The target is a bacterial PD-(D/E)XK nuclease superfamily protein.

Target sequence: MDIIITYNNYKYIIEMKIWRGQKYHEKGIKQLCDYLEINDLDKGYLVIFNFNKNKEYKEELINADGKDIVAILV

Starting minibinder sequence: QNAARIRVERPDGEPPVTLTLEALAVSPDGTRLRLRATARDDETGPVAAALLDIFIDDDEKRVVIKPVARTEAEAEALGERRLLPGLDIRAV

Predicted structure:
């Protein structure tokens, strides 16, 4: 699900989802990139809830299709 | 509105959870954002990763993730005001 946060001239595009494995994560990155391209934007965020017992909270910096994506694993 | 939420299924027959992302604060230039992330089961309450603040510095591409501080000192340091004028969050 895509979330838009706006403040004055600033816009954040955020997708919120759960962790479902690496292939699903890679699909999510591509889908977010396609959404950013349609909206003529170059930055986006993923907030990913991981319910696995051995998780770590972390960020992941991803450059894909000329877009800068920060994945935030919580 | 300052929060977006979705309801998601979990694997292995676990009950669905509601994921919430709340925008708490933004710097005047828009480059820094504080979010609160919550996952809740309707019957049992908070689930793992249940109550966290996410601080984004978009210029530096930095993120800090902290458990929610409930003391008055931490609440004051994080800014108690819920929204700045002109801040809006919506799900699409």
């Amino acid at each position: 699900m895509d979330i838009i946060i706006t403040y004055n001239n600033y816009k954040y595009i955020i997708e919120m989802k759960i962790w479902r494995g690496q292939k699903y994560h890679e699909k999510g990155i591509k889908q977010l990139c396609d959404y950013l391209e349609i909206n003529d934007l170059d930055k986006g965020y993923l907030v990913i809830f991981n319910f696995n017992k051995n998780k770590e909270y972390k960020e992941e910096l991803i450059n894909a299709d000329g877009k800068d994506i920060v994945a935030i694993l919580v | 509105q300052n929060a977006a939420r979705i309801r998601v299924e979990r694997p292995d027959g676990e009950p669905p959870v509601t994921l919430t992302l709340e925008a708490l604060a933004v710097s005047p230039d828009g480059t820094r954002l504080r979010l609160r992330a919550t996952a809740r089961d309707d019957e049992t309450g908070p689930v793992a990763a249940a109550l966290l603040d996410i601080f984004i510095d978009d210029d530096e591409k930095r993120v800090v993730i902290k458990p929610v501080a409930r003391t008055e000192a931490e609440a004051e340091a994080l800014g108690e005001r819920r929204l700045l004028p002109g801040l809006d969050i919506r799900a699409v």

All structures and binding outcomes described here are computed, not measured.

## Variant 1

What does L21M+L35G do to the starting binder? Predicted binding is much weaker. Binder Leu21 originally rests against target Ile3, Ile14 and Met16, and Leu35 against target Ile5; the variant cannot be placed reliably. Glycine may leave a cavity and loosen its strand, though either substitution could be responsible.

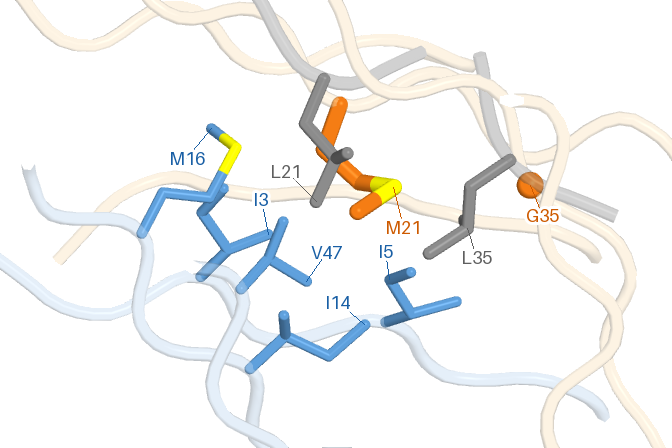
L21M+L35G near target Ile3, Ile5, Ile14 and Met16, with old side chains gray, new ones orange and target residues blue. Only one of the repeated predictions is pictured each time, with dashes for its possible hydrogen bonds; some don't hold up in repeat predictions, and the text doesn't count them.

## Variant 2

How does L19A+A39Y fare? It is predicted to be severely damaging. Binder strand residues Leu19 and Ala39 both meet target Phe49 beforehand, and no dependable arrangement emerges afterward. Shrinking one while enlarging the other may spoil their fit.

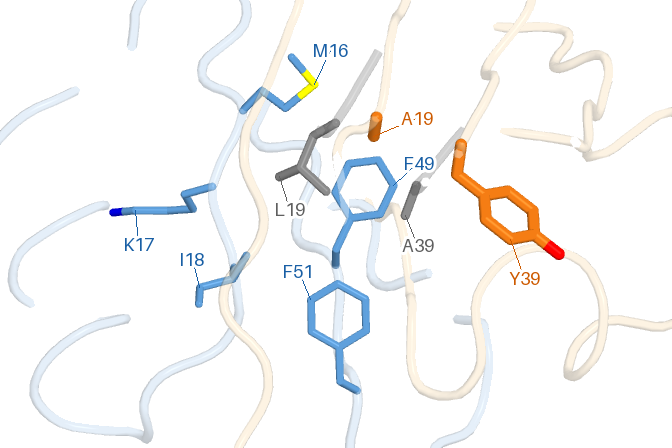
L19A+A39Y laid onto the earlier pose, near target Met16, Phe49 and Phe51.

## Variant 3

What follows from L21V+I56L? Predicted binding is weaker. The shorter Val21 keeps target Ile3 and Met16 but loses Ile14, while binder loop residue 56 moves from target Tyr45 to Tyr12. Both remain hydrophobic, suggesting that shape matters too.

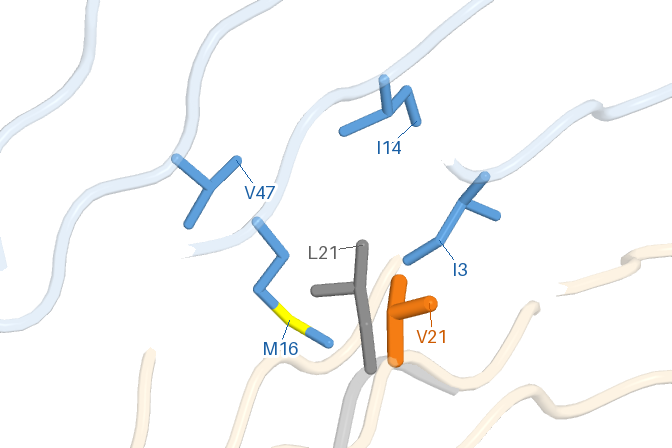
L21V near target Ile3, Ile14 and Met16.

## Variant 4

What about I6L+P28E? The pair is predicted to be tolerated but is not kept. On the binder's first strand, Leu6 retains target Met1 and loses Met16. Loop residue 28 gives up only glancing contact with target Tyr7 and Asn8.

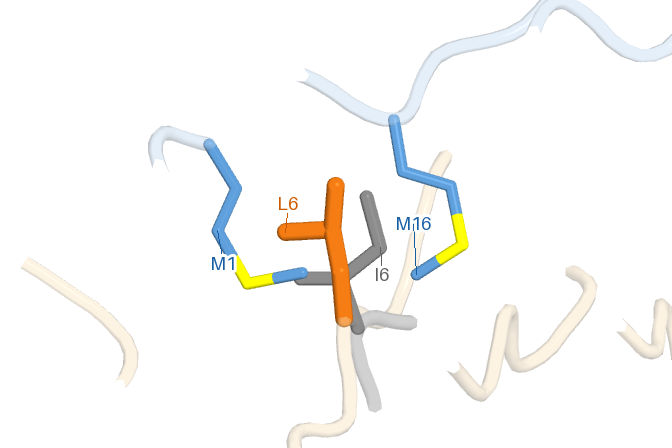
I6L beside target Met1 and Met16.

## Variant 5

How does V92H affect the design? Predicted binding weakens. The binder's last residue keeps its backbone hydrogen bond to target Asp2 and its contact with Ile4, but stops packing against Asp2. Binder Ala37 also loses target Phe49. Compact valine may fit better than a polar ring.

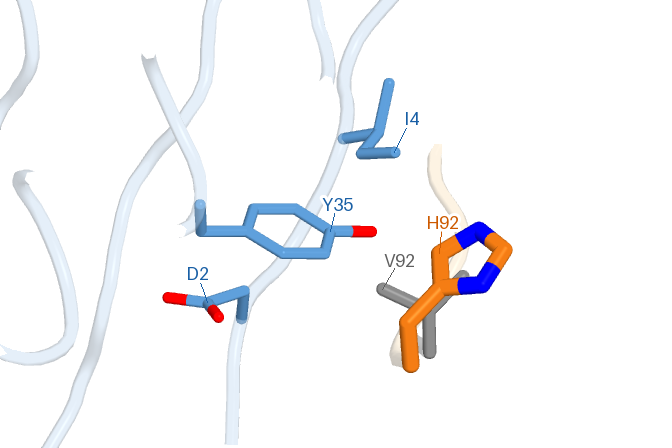
V92H near target Asp2, Ile4 and Tyr35.

## Variant 6

What happens with T31W+G86Q+V92K? These loop substitutions are predicted to be damaging. The binder shifts: residue 31 trades target Tyr10 for Ile5 and Tyr7, Gln86 grazes target Ile4, and Lys92 loses the backbone bond to target Asp2. No single substitution can be blamed.

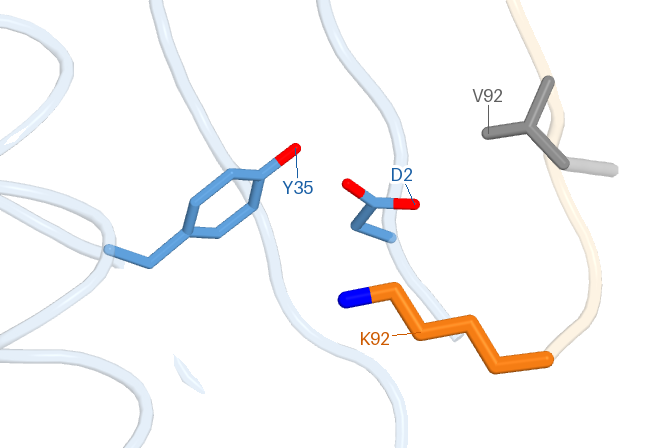
V92K near target Asp2 and Tyr35, with the old binder laid onto the new pose.

## Variant 7

Where does L84F+P85Q lead? Predicted binding is weaker. Binder Pro85 brushes target Tyr7, whereas neither new loop residue makes lasting contact. The effect may be indirect, since binder Arg10 loses target Phe51 and Leu21 loses target Ile14.

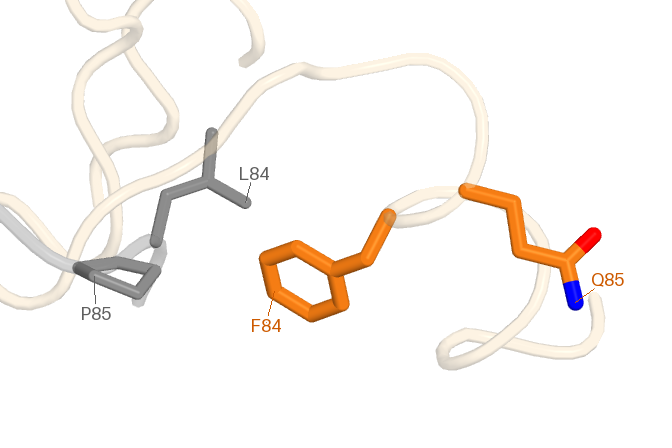
L84F+P85Q, with the old binder laid onto the new pose.

## Variant 8

How does L35F+D59E+V68G compare? It is predicted to be advantageous and replaces the start as the working design. Binder Phe35 meets target Ile5 as leucine does, while loop residues 59 and 68 still lack steady contact. Binder Leu33 and Ile56 gain target Tyr7. The ring may fill space better, but its contribution is not isolated.

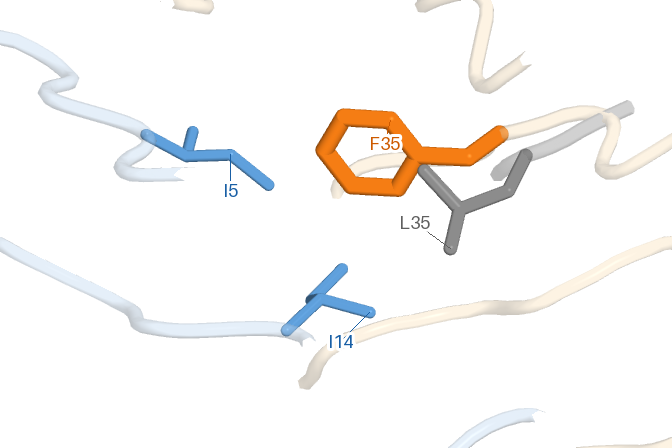
L35F near target Ile5 and Ile14.

## Variant 9

What does R10K do? Predicted binding is much weaker. In this binder loop, arginine lies against target Ile18 and Phe51, while lysine reaches only Phe51. The charge is unchanged, so arginine's length and flat guanidinium group probably matter.

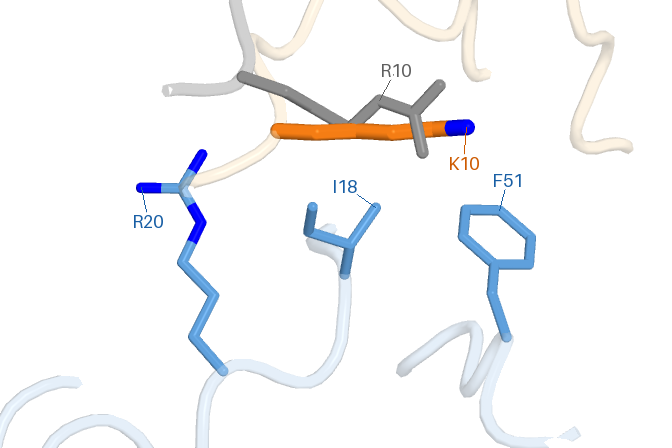
R10K near target Ile18, Arg20 and Phe51.

## Variant 10

What comes of F35Y+R90Q? The pair is predicted to be highly damaging. Binder Phe35 contacts target Ile5, and Arg90 pairs its backbone with target Ile4; the variant has no trustworthy placement. Burying a hydroxyl or removing a charge could be the cost.

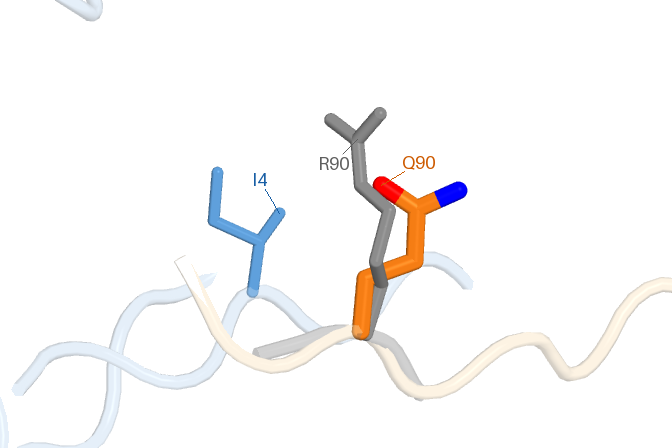
R90Q beside target Ile4.

## Variant 11

How does L84I fare? Predicted binding is stronger, and the working design takes it on. This loop residue, previously without steady contact, now skims target Tyr7. Binder Ile56 and Asp58 gain backbone hydrogen bonds to target Tyr12 and Lys43, respectively, suggesting that isoleucine's shape helps indirectly.

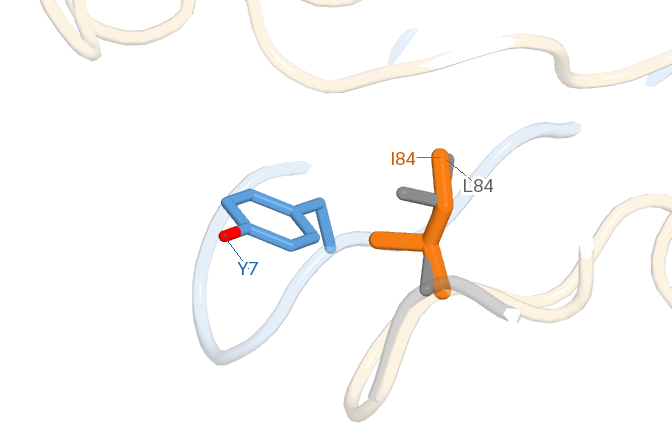
L84I beside target Tyr7.

## Variant 12

What is the effect of E9F+L21I+V63L? It is predicted to be damaging. Binder residue 9 loses its backbone bond to target Arg20, and residue 21 loses target Ile5. Loop residue 63 exchanges target Val70 for Tyr12, Ile14 and Tyr45, which apparently does not compensate.

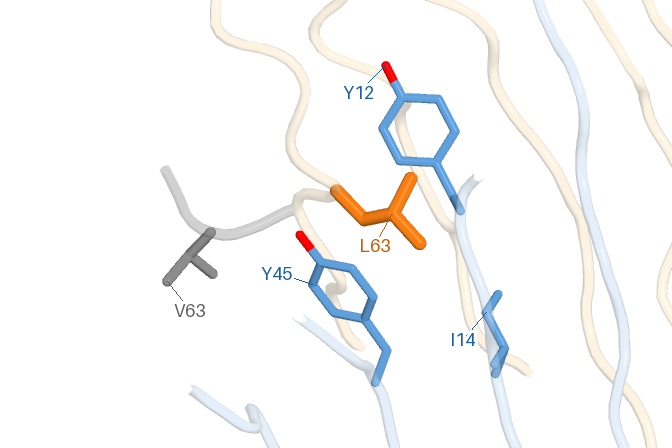
V63L near target Tyr12, Ile14 and Tyr45, with the old binder laid onto the new pose.

## Variant 13

What about V26I+L33M+I54F? Predicted binding is far weaker. Binder Ile26 settles against target Tyr7, and residue 33 moves from that tyrosine to target Ile5 and Tyr12. Strand residue 54 loses target Tyr12, Ile14 and Tyr45, so phenylalanine may be too bulky there.

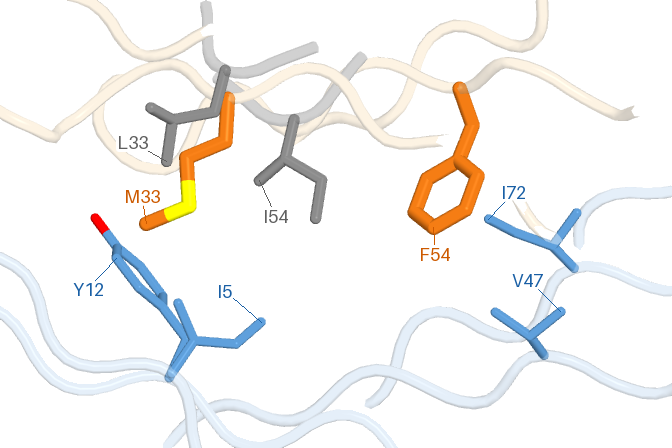
L33M+I54F near target Ile5, Tyr12, Val47 and Ile72, with the old binder laid onto the new pose.

## Variant 14

How does A50F+E60Y+I84N compare? The combination is predicted to be damaging. Binder Phe50 keeps alanine's partner, target Val74, and Tyr60 gains only faint contact with target Lys43 and Val70. Asn84 leaves target Tyr7, and the hydrogen bonds gained with L84I vanish, hinting that isoleucine supports them.

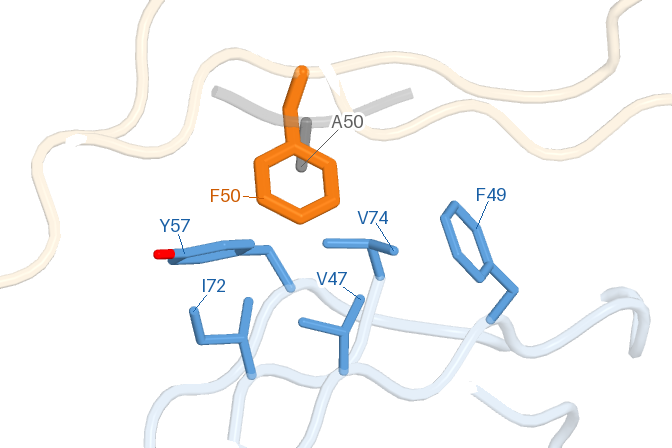
A50F near target Phe49, Tyr57 and Val74.

## Variant 15

What follows from G68A+D88A? Predicted binding weakens. Binder residue 68 still has no steady partner, and residue 88 keeps its backbone bond to target Thr6, so local contacts do not explain this. Farther away, binder Ile54 loses target Ile14.

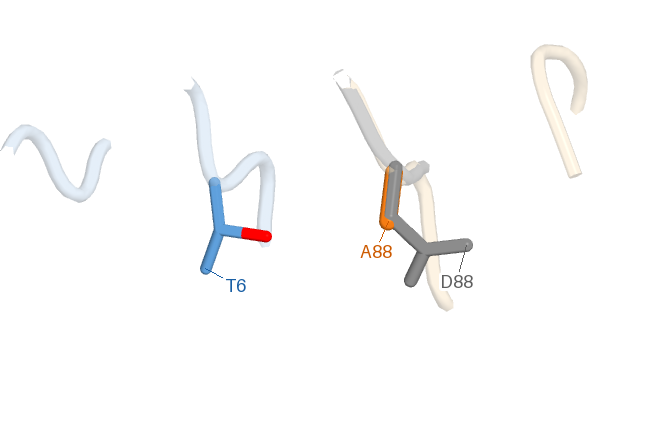
D88A beside target Thr6.

## Variant 16

What happens with V63T+G86V? It is predicted to be severely damaging. The more polar Thr63 loses target Val70, while Val86 loses the backbone bond to target Asn8 and only grazes Ile5 and Thr6. Glycine may allow a loop shape that valine resists.

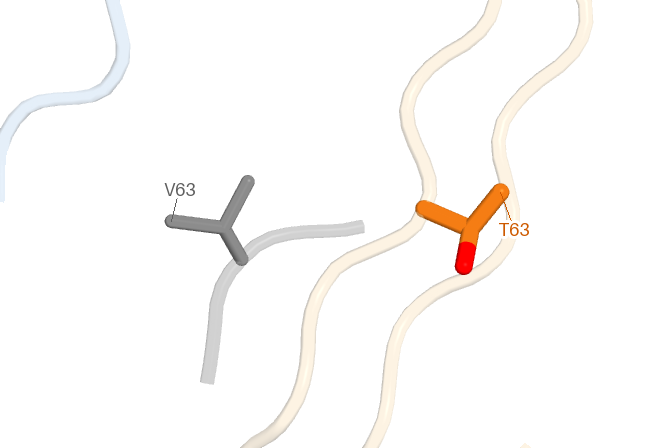
V63T, with the old binder laid onto the new pose.

## Variant 17

Where does I6A+P46E lead? Predicted binding is stronger, and both substitutions enter the working design. Binder Ala6 keeps target Met1 but releases Ile3. Unlike proline, Glu46 reaches target Phe51, perhaps through its methylene groups. Removing proline may also suit the strand, though neither substitution is tested alone.

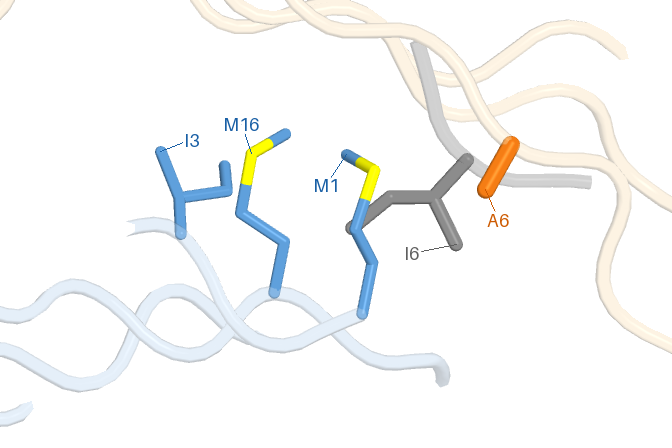
I6A near target Met1, Ile3 and Met16.

## Variant 18

What does D57F do? It is predicted to be tolerated, with no clear gain, and is not kept. This binder loop residue loses its hydrogen bond to target Tyr10 but still lies against it. Aromatic packing may offset the lost bond.

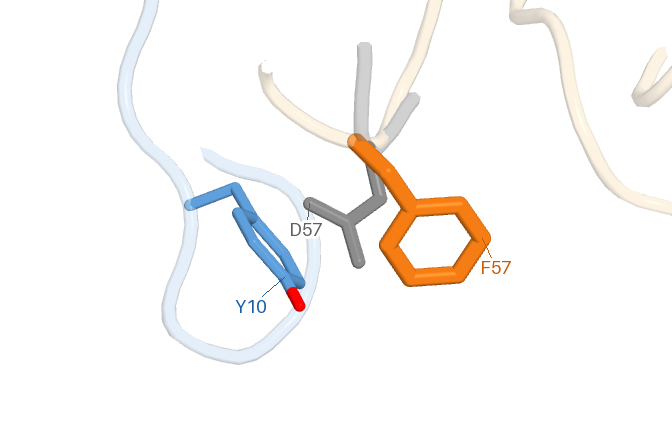
D57F beside target Tyr10.

## What the target wants

The best design carries I6A+L35F+P46E+D59E+V68G+L84I, and its predicted binding is much stronger than the start's.

Final sequence: QNAARARVERPDGEPPVTLTLEALAVSPDGTRLRFRATARDDETGEVAAALLDIFIDDEEKRVVIKPGARTEAEAEALGERRLIPGLDIRAV

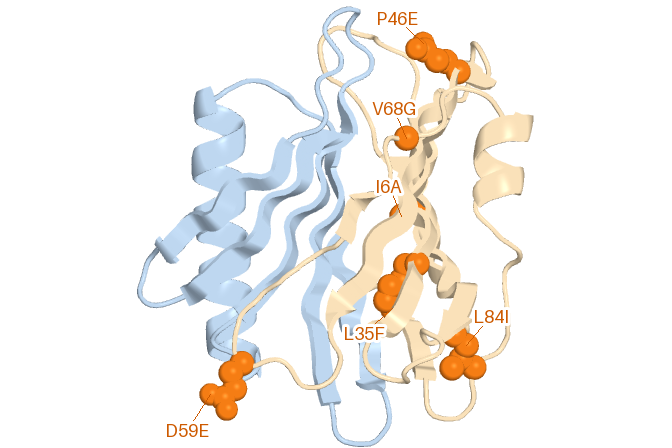
The final complex, with the target pale blue, the binder pale orange and side chains that differ from the start as orange spheres.

The predictions favor backbone pairing of binder Gly86, Asp88, Arg90 and Val92 with target Asn8, Thr6, Ile4 and Asp2. Alongside it, they favor fitted hydrophobic side chains: Leu19 and Leu21 at target Met16, Phe35 at target Ile5, Ile54 at target Tyr12, Ile14 and Tyr45, and Val63 at target Val70. Small Ala39 and the longer Glu46 meet target Phe51.

Single substitutions give the clearest predicted preferences in the binder: arginine over lysine at 10, isoleucine over leucine at 84, and valine over histidine at 92. Positions 6 and 57 appear more forgiving. Less certainly, because these come in combinations, the predictions disfavor shrinking Leu19, replacing Leu21 or Gly86, glycine or tyrosine at 35, aromatic bulk at 39 or 54, and polarity at 63.